# A minibinder on the strand and helix of RaiA

## The target surface

The target was the ribosome-associated translation inhibitor RaiA from Chitinophagaceae, in a sequence that may be one domain of the protein. The binder covered two neighbouring features of it. One was a strand running from V59 to K69, whose backbone was open to pairing. The other was a helix, touched between T84 and K95, which showed L88 among polar and positively charged residues: N87, R91, K92 and K95. A loop with H48 and D50 lay at the margin.

RaiA target sequence: MKVNLKCLRFSPKEHLKEFVTEKVSKLERFDDKIISAEVTLSIQDGKHVDNKACDIRLVVPGNDLIVKKAATSFEAAILDNVETLQNLLNRKREKAVH

The starting design was a 71-residue minibinder. Its strand 4 paired with the target's strand, while its helix 1 lay against the target's helix. Charged binder side chains faced charges of opposite sign at several points, such as the binder's D15 with the target's R91, and the binder's R61 with the target's D64.

Starting design sequence: DAEKLLEEYLDLVEDVADLKDFKLIRRAIIDRGDYIEFRYFYREPDRSVDFYIRYDKKTGRTRLEIEEKRN

A model of the two together, with the target as the first chain:
Amino acid sequence: MKVNLKCLRFSPKEHLKEFVTEKVSKLERFDDKIISAEVTLSIQDGKHVDNKACDIRLVVPGNDLIVKKAATSFEAAILDNVETLQNLLNRKREKAVH
Amino acid sequence: DAEKLLEEYLDLVEDVADLKDFKLIRRAIIDRGDYIEFRYFYREPDRSVDFYIRYDKKTGRTRLEIEEKRN
């Protein structure tokens, strides 16, 4: 599984890049057919403290899974996003959708 | 036909997003000929969750999109 990271209008520190790769790569444990994970990090306009956005698109044969979440930090948004994707992948397997 | 496609994916999304306490305030079904798209908009007092399910009639490929926002 290939993990691609894009940060809109800011440059991520190395620790953040490593965090994304580490957490997102673990999704392969839940579905070995994932082709790629396309991660986009951005800071949303406005006054909300929850303005660190994480969008993840998983490309899987036959379907795309996209989750978009924001939090007070990029790390929190990434973890919340990955947890949702893990649950989606697990639930699909249990329902024999594949 | 459209309802059959929807039931499978809606059950999946409702389980994953824990929507039991959310109010469904709008849904739409959009048929563009080549694809069908289902849109579901759920609201709770301090959060909103939007779902988009697209089915490509030509290829059979699906897309599920979940977007969560705080109000």
């Amino acid at each position: 599984m290939k993990v691609n990271l894009k940060c809109l209008r800011f440059s991520p520190k190395e620790h953040l890049k490593e965090f994304v790769t580490e957490k997102v790569s673990k999704l392969e444990r839940f579905d070995d057919k994932i082709i790629s994970a396309e991660v986009t990090l951005s800071i949303q306009d406005g006054k909300h403290v929850d303005n660190k956005a994480c969008d993840i698109r998983l490309v899987v044969p036959g379907n795309d899974l996209i989750v978009k979440k924001a939090a007070t930090s990029f790390e929190a948004a990434i973890l919340d996003n990955v947890e949702t994707l893990q649950n989606l992948l697990n639930r699909k397997r249990e329902k024999a959708v594949h | 036909d459209a309802e059959k496609l929807l039931e499978e994916y809606l059950d999946l999304v409702e389980d994953v997003a824990d929507l039991k306490d959310f109010k469904l305030i709008r849904r739409a079904i959009i048929d563009r000929g080549d694809y069908i798209e289902f849109r579901y908009f759920y609201r709770e007092p301090d959060r909103s969750v939007d779902f988009y399910i697209r089915y490509d009639k030509k290829t059979g490929r699906t897309r599920l999109e979940i977007e969560e926002k705080r109000n």

No design described here has been made or assayed; the structures and the binding effects are all computed, and real binding remains unknown. Each trial below was compared with the working design, meaning the best one so far.

## Strand 4 centre and the helix 1 face

Trial 1 combined two mutations, R27->K and L64->I. The binder's R27, on strand 1, had no steady contact with the target. L64, on strand 4, formed backbone hydrogen bonds with the target's D64 and I66, and its side chain lay against the target's L65. It seems that the double variant binds the target about as strongly as the starting design, by prediction, so the starting design stayed in place. I64 kept all of L64's contacts, and K27 still touched nothing. Leucine and isoleucine are equal in size and both hydrophobic, which probably explains the small effect.

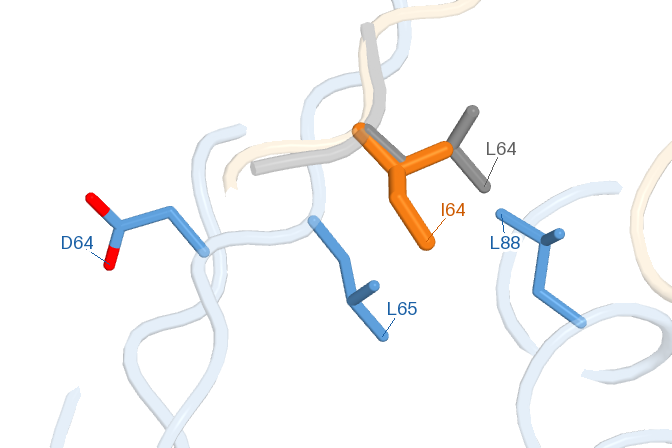
L64->I on the binder, with the old side chain in gray, the new one in orange and the target's D64, L65 and L88 in blue. The close-ups each come from a single predicted structure, whose polar contacts are dashed; only those that persist from model to model count as bonds in the text.

Trial 2 was L12->M, on helix 1. L12 rested on the target's R91 and K92, covering the carbon-rich parts of those long side chains. The L12->M variant shows unchanged predicted binding, and it was not carried forward. M12 held both contacts and also reached the target's L88. Methionine is hydrophobic and close to leucine in size, so it could plausibly do the same job.

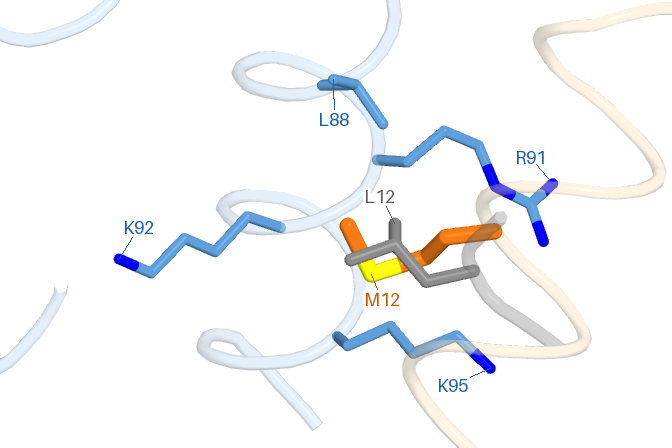
L12->M on the binder, with the target's L88, R91, K92 and K95.

Trial 3 was V16->I, one helical turn further along. V16 sat against the target's N87 and L88. The mutation may render the binder, relative to the working design, equally potent at binding the target, according to the model. The working design therefore did not change. I16 touched the same two residues, which suggests that the slightly larger side chain fitted there without adding anything useful.

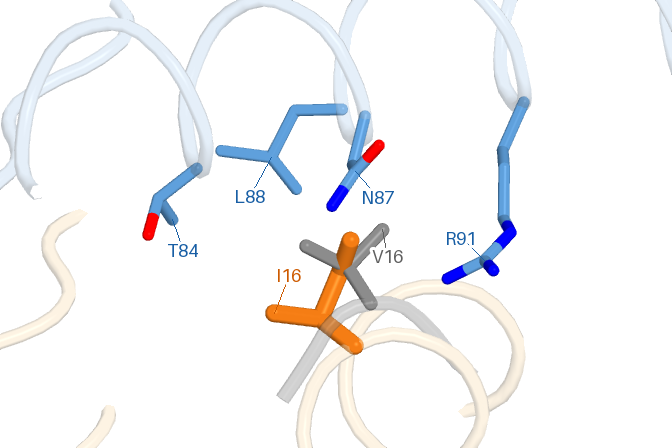
V16->I on the binder, with the target's T84, N87, L88 and R91.

## Loop positions and the strand facing L88

Trial 4 joined D1->N and K20->S. Both residues were in binder loops, and neither had a steady contact with the target. It seems that the double variant binds the target more strongly than the working design, as predicted, and it became the new working design. N1 and S20 made no steady contact either, so the contacts do not explain the gain. Nor can it be assigned to one of the two mutations, since they were never tried apart.

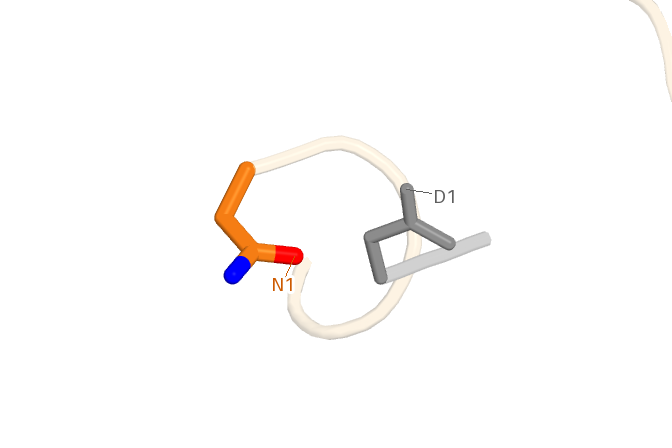
D1->N on the binder, with the old binder laid onto the new pose and no target residue close enough to be drawn.

Trial 5 was I66->L, on strand 4. I66 formed backbone hydrogen bonds with the target's I66 and K68, and its side chain lay against L88 on the target's helix. The I66->L variant shows unchanged binding in the prediction, and the working design kept its isoleucine. L66 retained the backbone bonds but lost the contact with L88. The contacts alone do not show why this cost nothing, though the new side chain was just as large and as hydrophobic as the old.

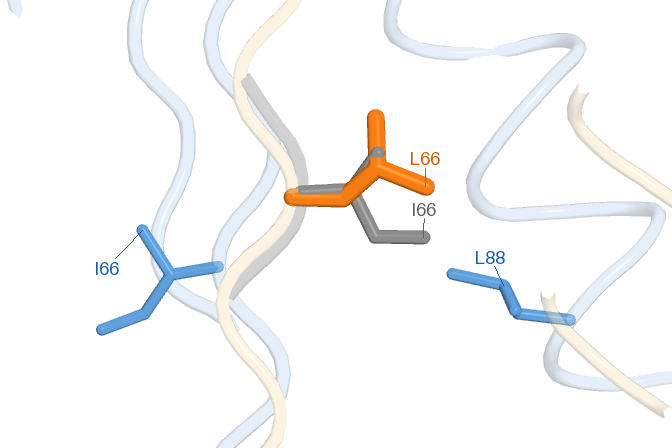
I66->L on the binder, with the target's I66 and L88.

## Helix 1 on R91 and K92, strand 4 on D64 and K68

Trial 6 was L12->A. In the working design, L12 covered parts of the target's R91, K92 and K95. The mutation may render the binder, relative to the working design, far less potent at binding the target, the model suggests, and it was dropped. A12 touched only R91. Alanine is probably too small to cover the long side chains that leucine had reached.

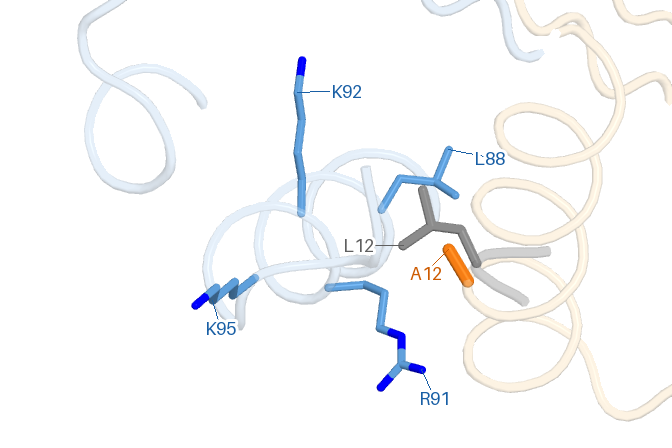
L12->A on the binder, with the target's L88, R91, K92 and K95.

Trial 7 paired V16->L with R61->N. V16 touched the target's T84, N87 and L88. R61, near the start of strand 4, lay against G62 and N63, used its side chain to hydrogen-bond the backbone of N63, and formed a salt bridge with D64. It seems that the double variant binds the target less strongly than the working design, by prediction, and it was not kept. L16 touched only L88, and N61 touched only G62, although the binder's Y9 and T62 each gained a hydrogen bond to N63. Asparagine is shorter and uncharged, so it could not replace the salt bridge with D64. That may account for part of the loss, but the share due to V16->L is unknown.

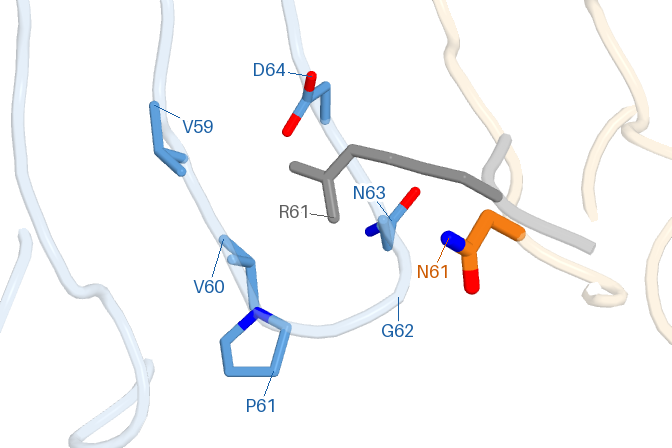
R61->N on the binder, with the target's V59, V60, P61, G62, N63 and D64.

Trial 8 was E67->D, on strand 4, where E67 lay along the target's K68. The E67->D variant shows unchanged predicted binding, and the glutamate stayed. D67 still touched K68. The negative charge beside a lysine was preserved, which may be why the shorter side chain was tolerated.

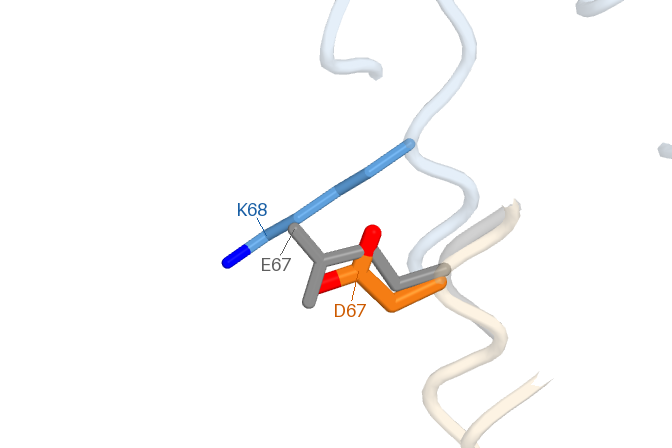
E67->D on the binder, with the target's K68.

## Y9, L12 and the far end of strand 4

Trial 9 was Y9->K, on helix 1. Y9 made only slight contact with the target's N63 and L65. The mutation may render the binder, relative to the working design, far less potent at binding the target, by the model's estimate, and it was rejected. K9 kept only a slight touch on N63. Elsewhere, the binder's D11 lost its salt bridge with K95, L12 exchanged K92 for L88, and R61 lost its hydrogen bond to the backbone of N63. Lysine lacks the aromatic ring of tyrosine, and losing that bulk may have unsettled this part of the interface. The slight direct contacts would not have suggested so large an effect.

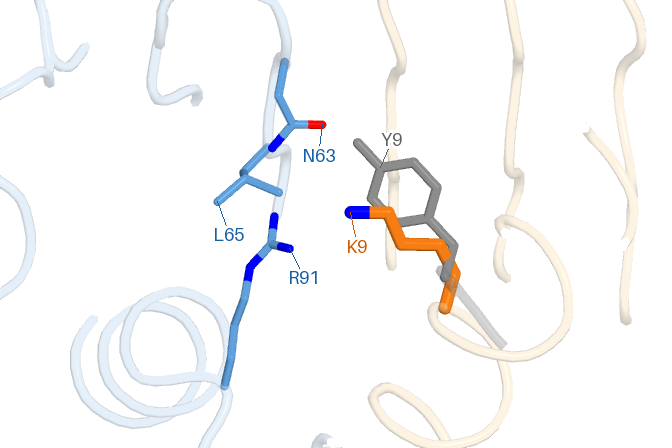
Y9->K on the binder, with the target's N63, L65 and R91.

Trial 10 was L12->W, at the position where L12 covered the target's R91, K92 and K95. It seems that the L12->W variant binds the target less strongly than the working design, as computed, so leucine remained. W12 touched the same three residues, but the neighbouring D11 lost its salt bridge with K95. Tryptophan is much larger than leucine, and its bulk may have disturbed the surroundings.

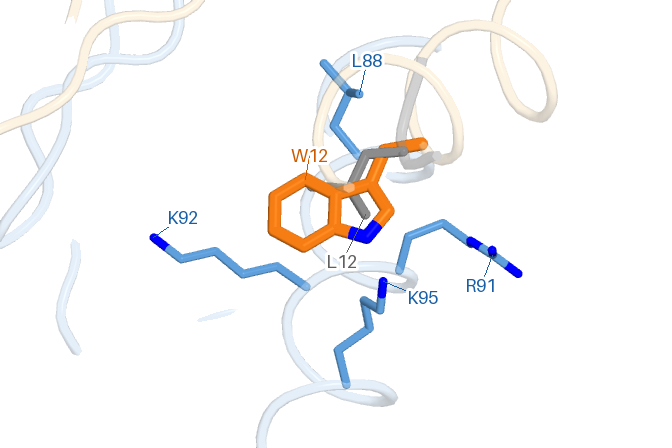
L12->W on the binder, with the target's R91, K92, K95 and L88.

Trial 11 was E68->Y, on strand 4. E68 formed a backbone hydrogen bond with the target's K68, and its side chain lay on K69 and formed a salt bridge with it. It also sat close to the target's D80, which has the same charge. The E68->Y variant shows better predicted binding, and Y68 entered the working design alongside N1 and S20. The backbone bond survived, and the tyrosine lay against V67 and K69. L12 also gained L88, and the binder's R70 gained H48. An aromatic ring can cover both a valine and the carbon chain of a lysine, which probably outweighed the lost salt bridge.

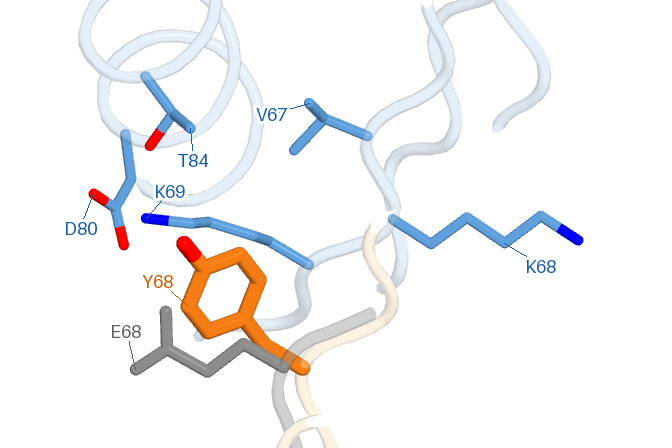
E68->Y on the binder, with the target's V67, K68, K69, D80 and T84.

## The strand register, from R61 to I66

Trial 12 was L64->I, this time alone and in the new background. L64 still had its backbone bonds with the target's D64 and I66 and its contact with L65. The mutation may render the binder, relative to the working design, more potent at binding the target, the prediction suggests, and I64 was carried forward. Its own contacts were the same as leucine's. The changes lay elsewhere: Y9 gained a hydrogen bond to N63 and contact with K92, while D11 lost its salt bridge with K95. The gains at Y9 may have contributed. In the starting design, the same mutation made with R27->K had brought no clear change, so its benefit may depend on the background.

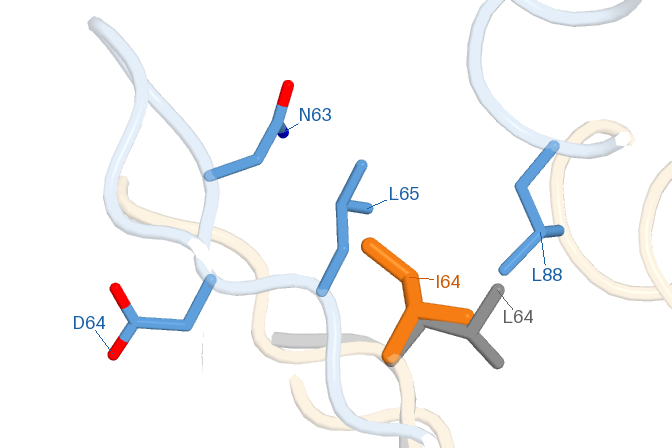
L64->I on the binder in the later background, with the target's N63, D64, L65 and L88.

Trial 13 was R61->K. R61 lay against the target's G62 and N63, hydrogen-bonded the backbone of V60 and N63 through its side chain, and formed a salt bridge with D64. It seems that the R61->K variant binds the target far less strongly than the working design, in the model, and the arginine stayed. K61 touched only G62. Y9 lost its contacts with N63 and K92, even though D11 regained its salt bridge with K95 and V16 reached T84. Lysine keeps the positive charge but has fewer groups for hydrogen bonding, so charge alone was probably not enough here.

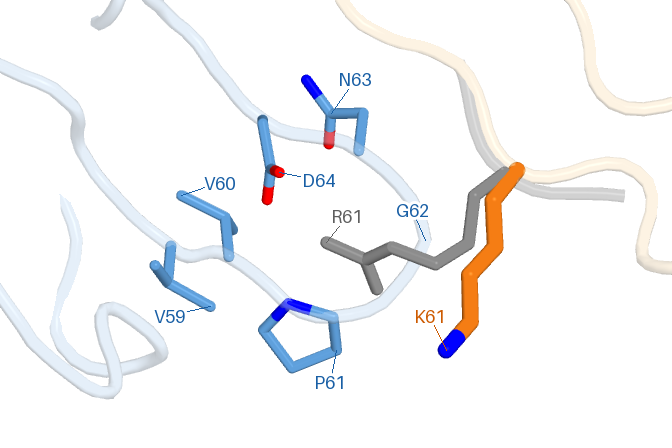
R61->K on the binder, with the target's V59, V60, P61, G62, N63 and D64.

Trial 14 was Y68->F, testing the tyrosine adopted earlier. Y68 lay on the target's V67 and K69 and kept the backbone bond with K68. The Y68->F variant shows poorer predicted binding, and tyrosine was retained. F68 held all of those contacts and added T84. Y9, however, now hydrogen-bonded K92 instead of N63 and no longer lay against K92, and L12 lost L88. The mutation removed only a hydroxyl, which had no recorded partner on the target, so the direct contacts leave the loss unexplained.

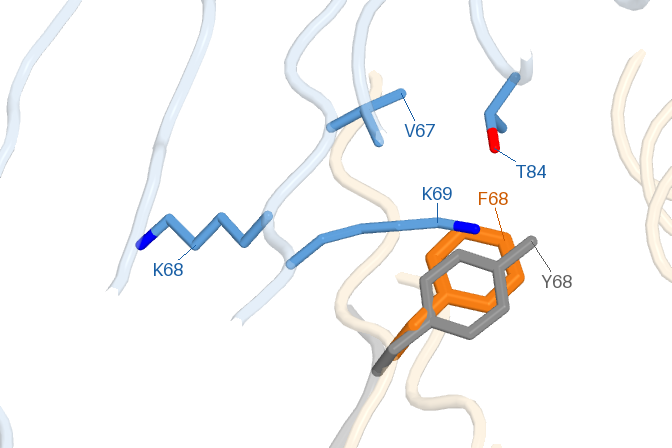
Y68->F on the binder, with the target's V67, K68, K69 and T84.

Trial 15 was I66->A. I66 formed backbone bonds with the target's I66 and K68, and its side chain lay against L88. The mutation may render the binder, relative to the working design, far less potent at binding the target, by prediction, and isoleucine stayed. A66 kept the backbone bonds but lost L88. Y9 also lost N63 and K92, and L12 lost L88. Leucine had been tolerated here without touching L88, so the likelier problem is the loss of hydrophobic bulk, not of that single contact.

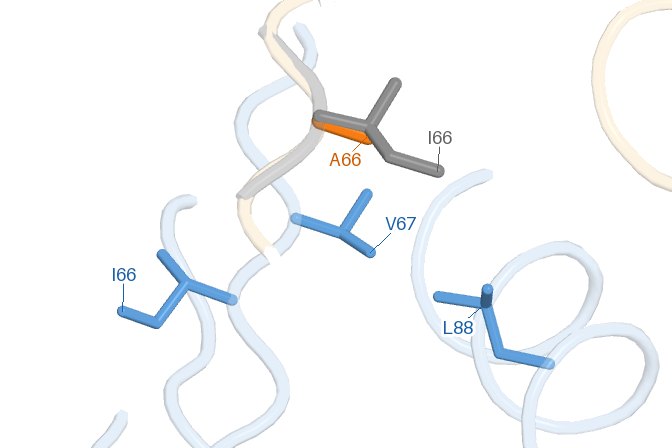
I66->A on the binder, with the target's I66, V67 and L88.

Trial 16 combined R63->E and E67->V. R63 lay against the target's D64 and I66, with the like charge of K68 nearby, while E67 lay along K68. It seems that the double variant binds the target far less strongly than the working design, as modelled, and it was set aside. E63 formed a salt bridge with the target's R57 but now sat near D64, which is also negative. V67 still touched K68, but without a charge to match it. Y9 lost K92, and R61 lost its bond to the backbone of N63. Poorer charge matching is a reasonable explanation, though the two mutations cannot be separated.

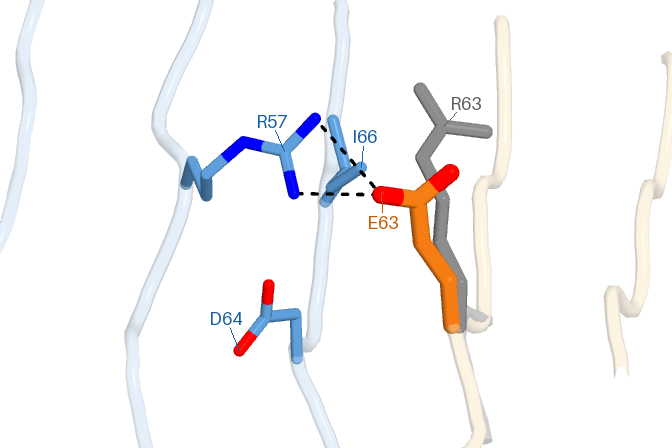
R63->E on the binder, with the target's R57, D64 and I66.

## The whole interface

The best design overall was the one reached with L64->I in trial 12. It differed from the starting design by D1->N, K20->S, L64->I and E68->Y, and its predicted binding was far better.

Final design sequence: NAEKLLEEYLDLVEDVADLSDFKLIRRAIIDRGDYIEFRYFYREPDRSVDFYIRYDKKTGRTRIEIEYKRN

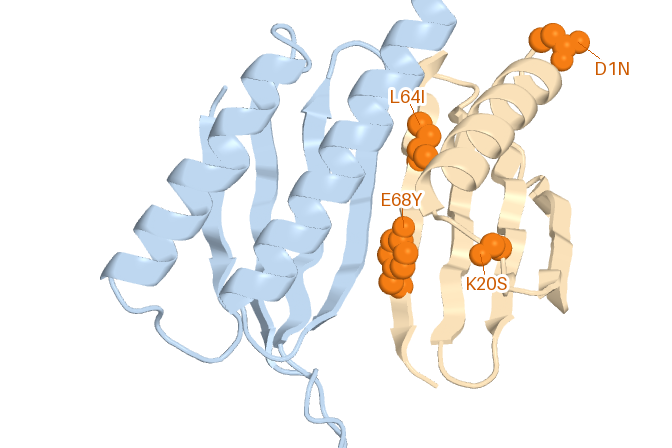
The whole final complex, with the target in pale blue, the binder in pale orange and the side chains that differ from the start as orange spheres.

## What this target wants from a binder

The predictions favor a binder strand paired with the target's strand and a helix resting on L88, R91 and K92. At position 12, they favor a medium-sized hydrophobic side chain: leucine and methionine ranked alike, alanine was too small, and tryptophan did worse. Position 16 accepted valine or isoleucine, while leucine was tried only together with a change at 61. Tyrosine is the safer choice at position 9, where lysine was the only alternative tried and cost a great deal.

On strand 4, arginine at position 61 stood out. Lysine alone was far worse, and asparagine did worse in a pair. Position 66 called for a large hydrophobic side chain, either isoleucine or leucine, but not alanine. Isoleucine at 64 helped in the later background, though not clearly in the first. At 68, tyrosine was favored over both glutamate and phenylalanine.

Charge deserves care. An acidic residue at 67, beside the target's K68, was safe as glutamate or aspartate. Placing a negative charge at 63, near the target's D64, looks unwise, although that evidence comes from a paired change. The salt bridge between the binder's D11 and the target's K95 was a poor guide, since it was lost in one improved design and regained in some much weaker ones. Finally, the paired loop changes at 1 and 20 are worth keeping, but the contacts offer no rule to draw from them.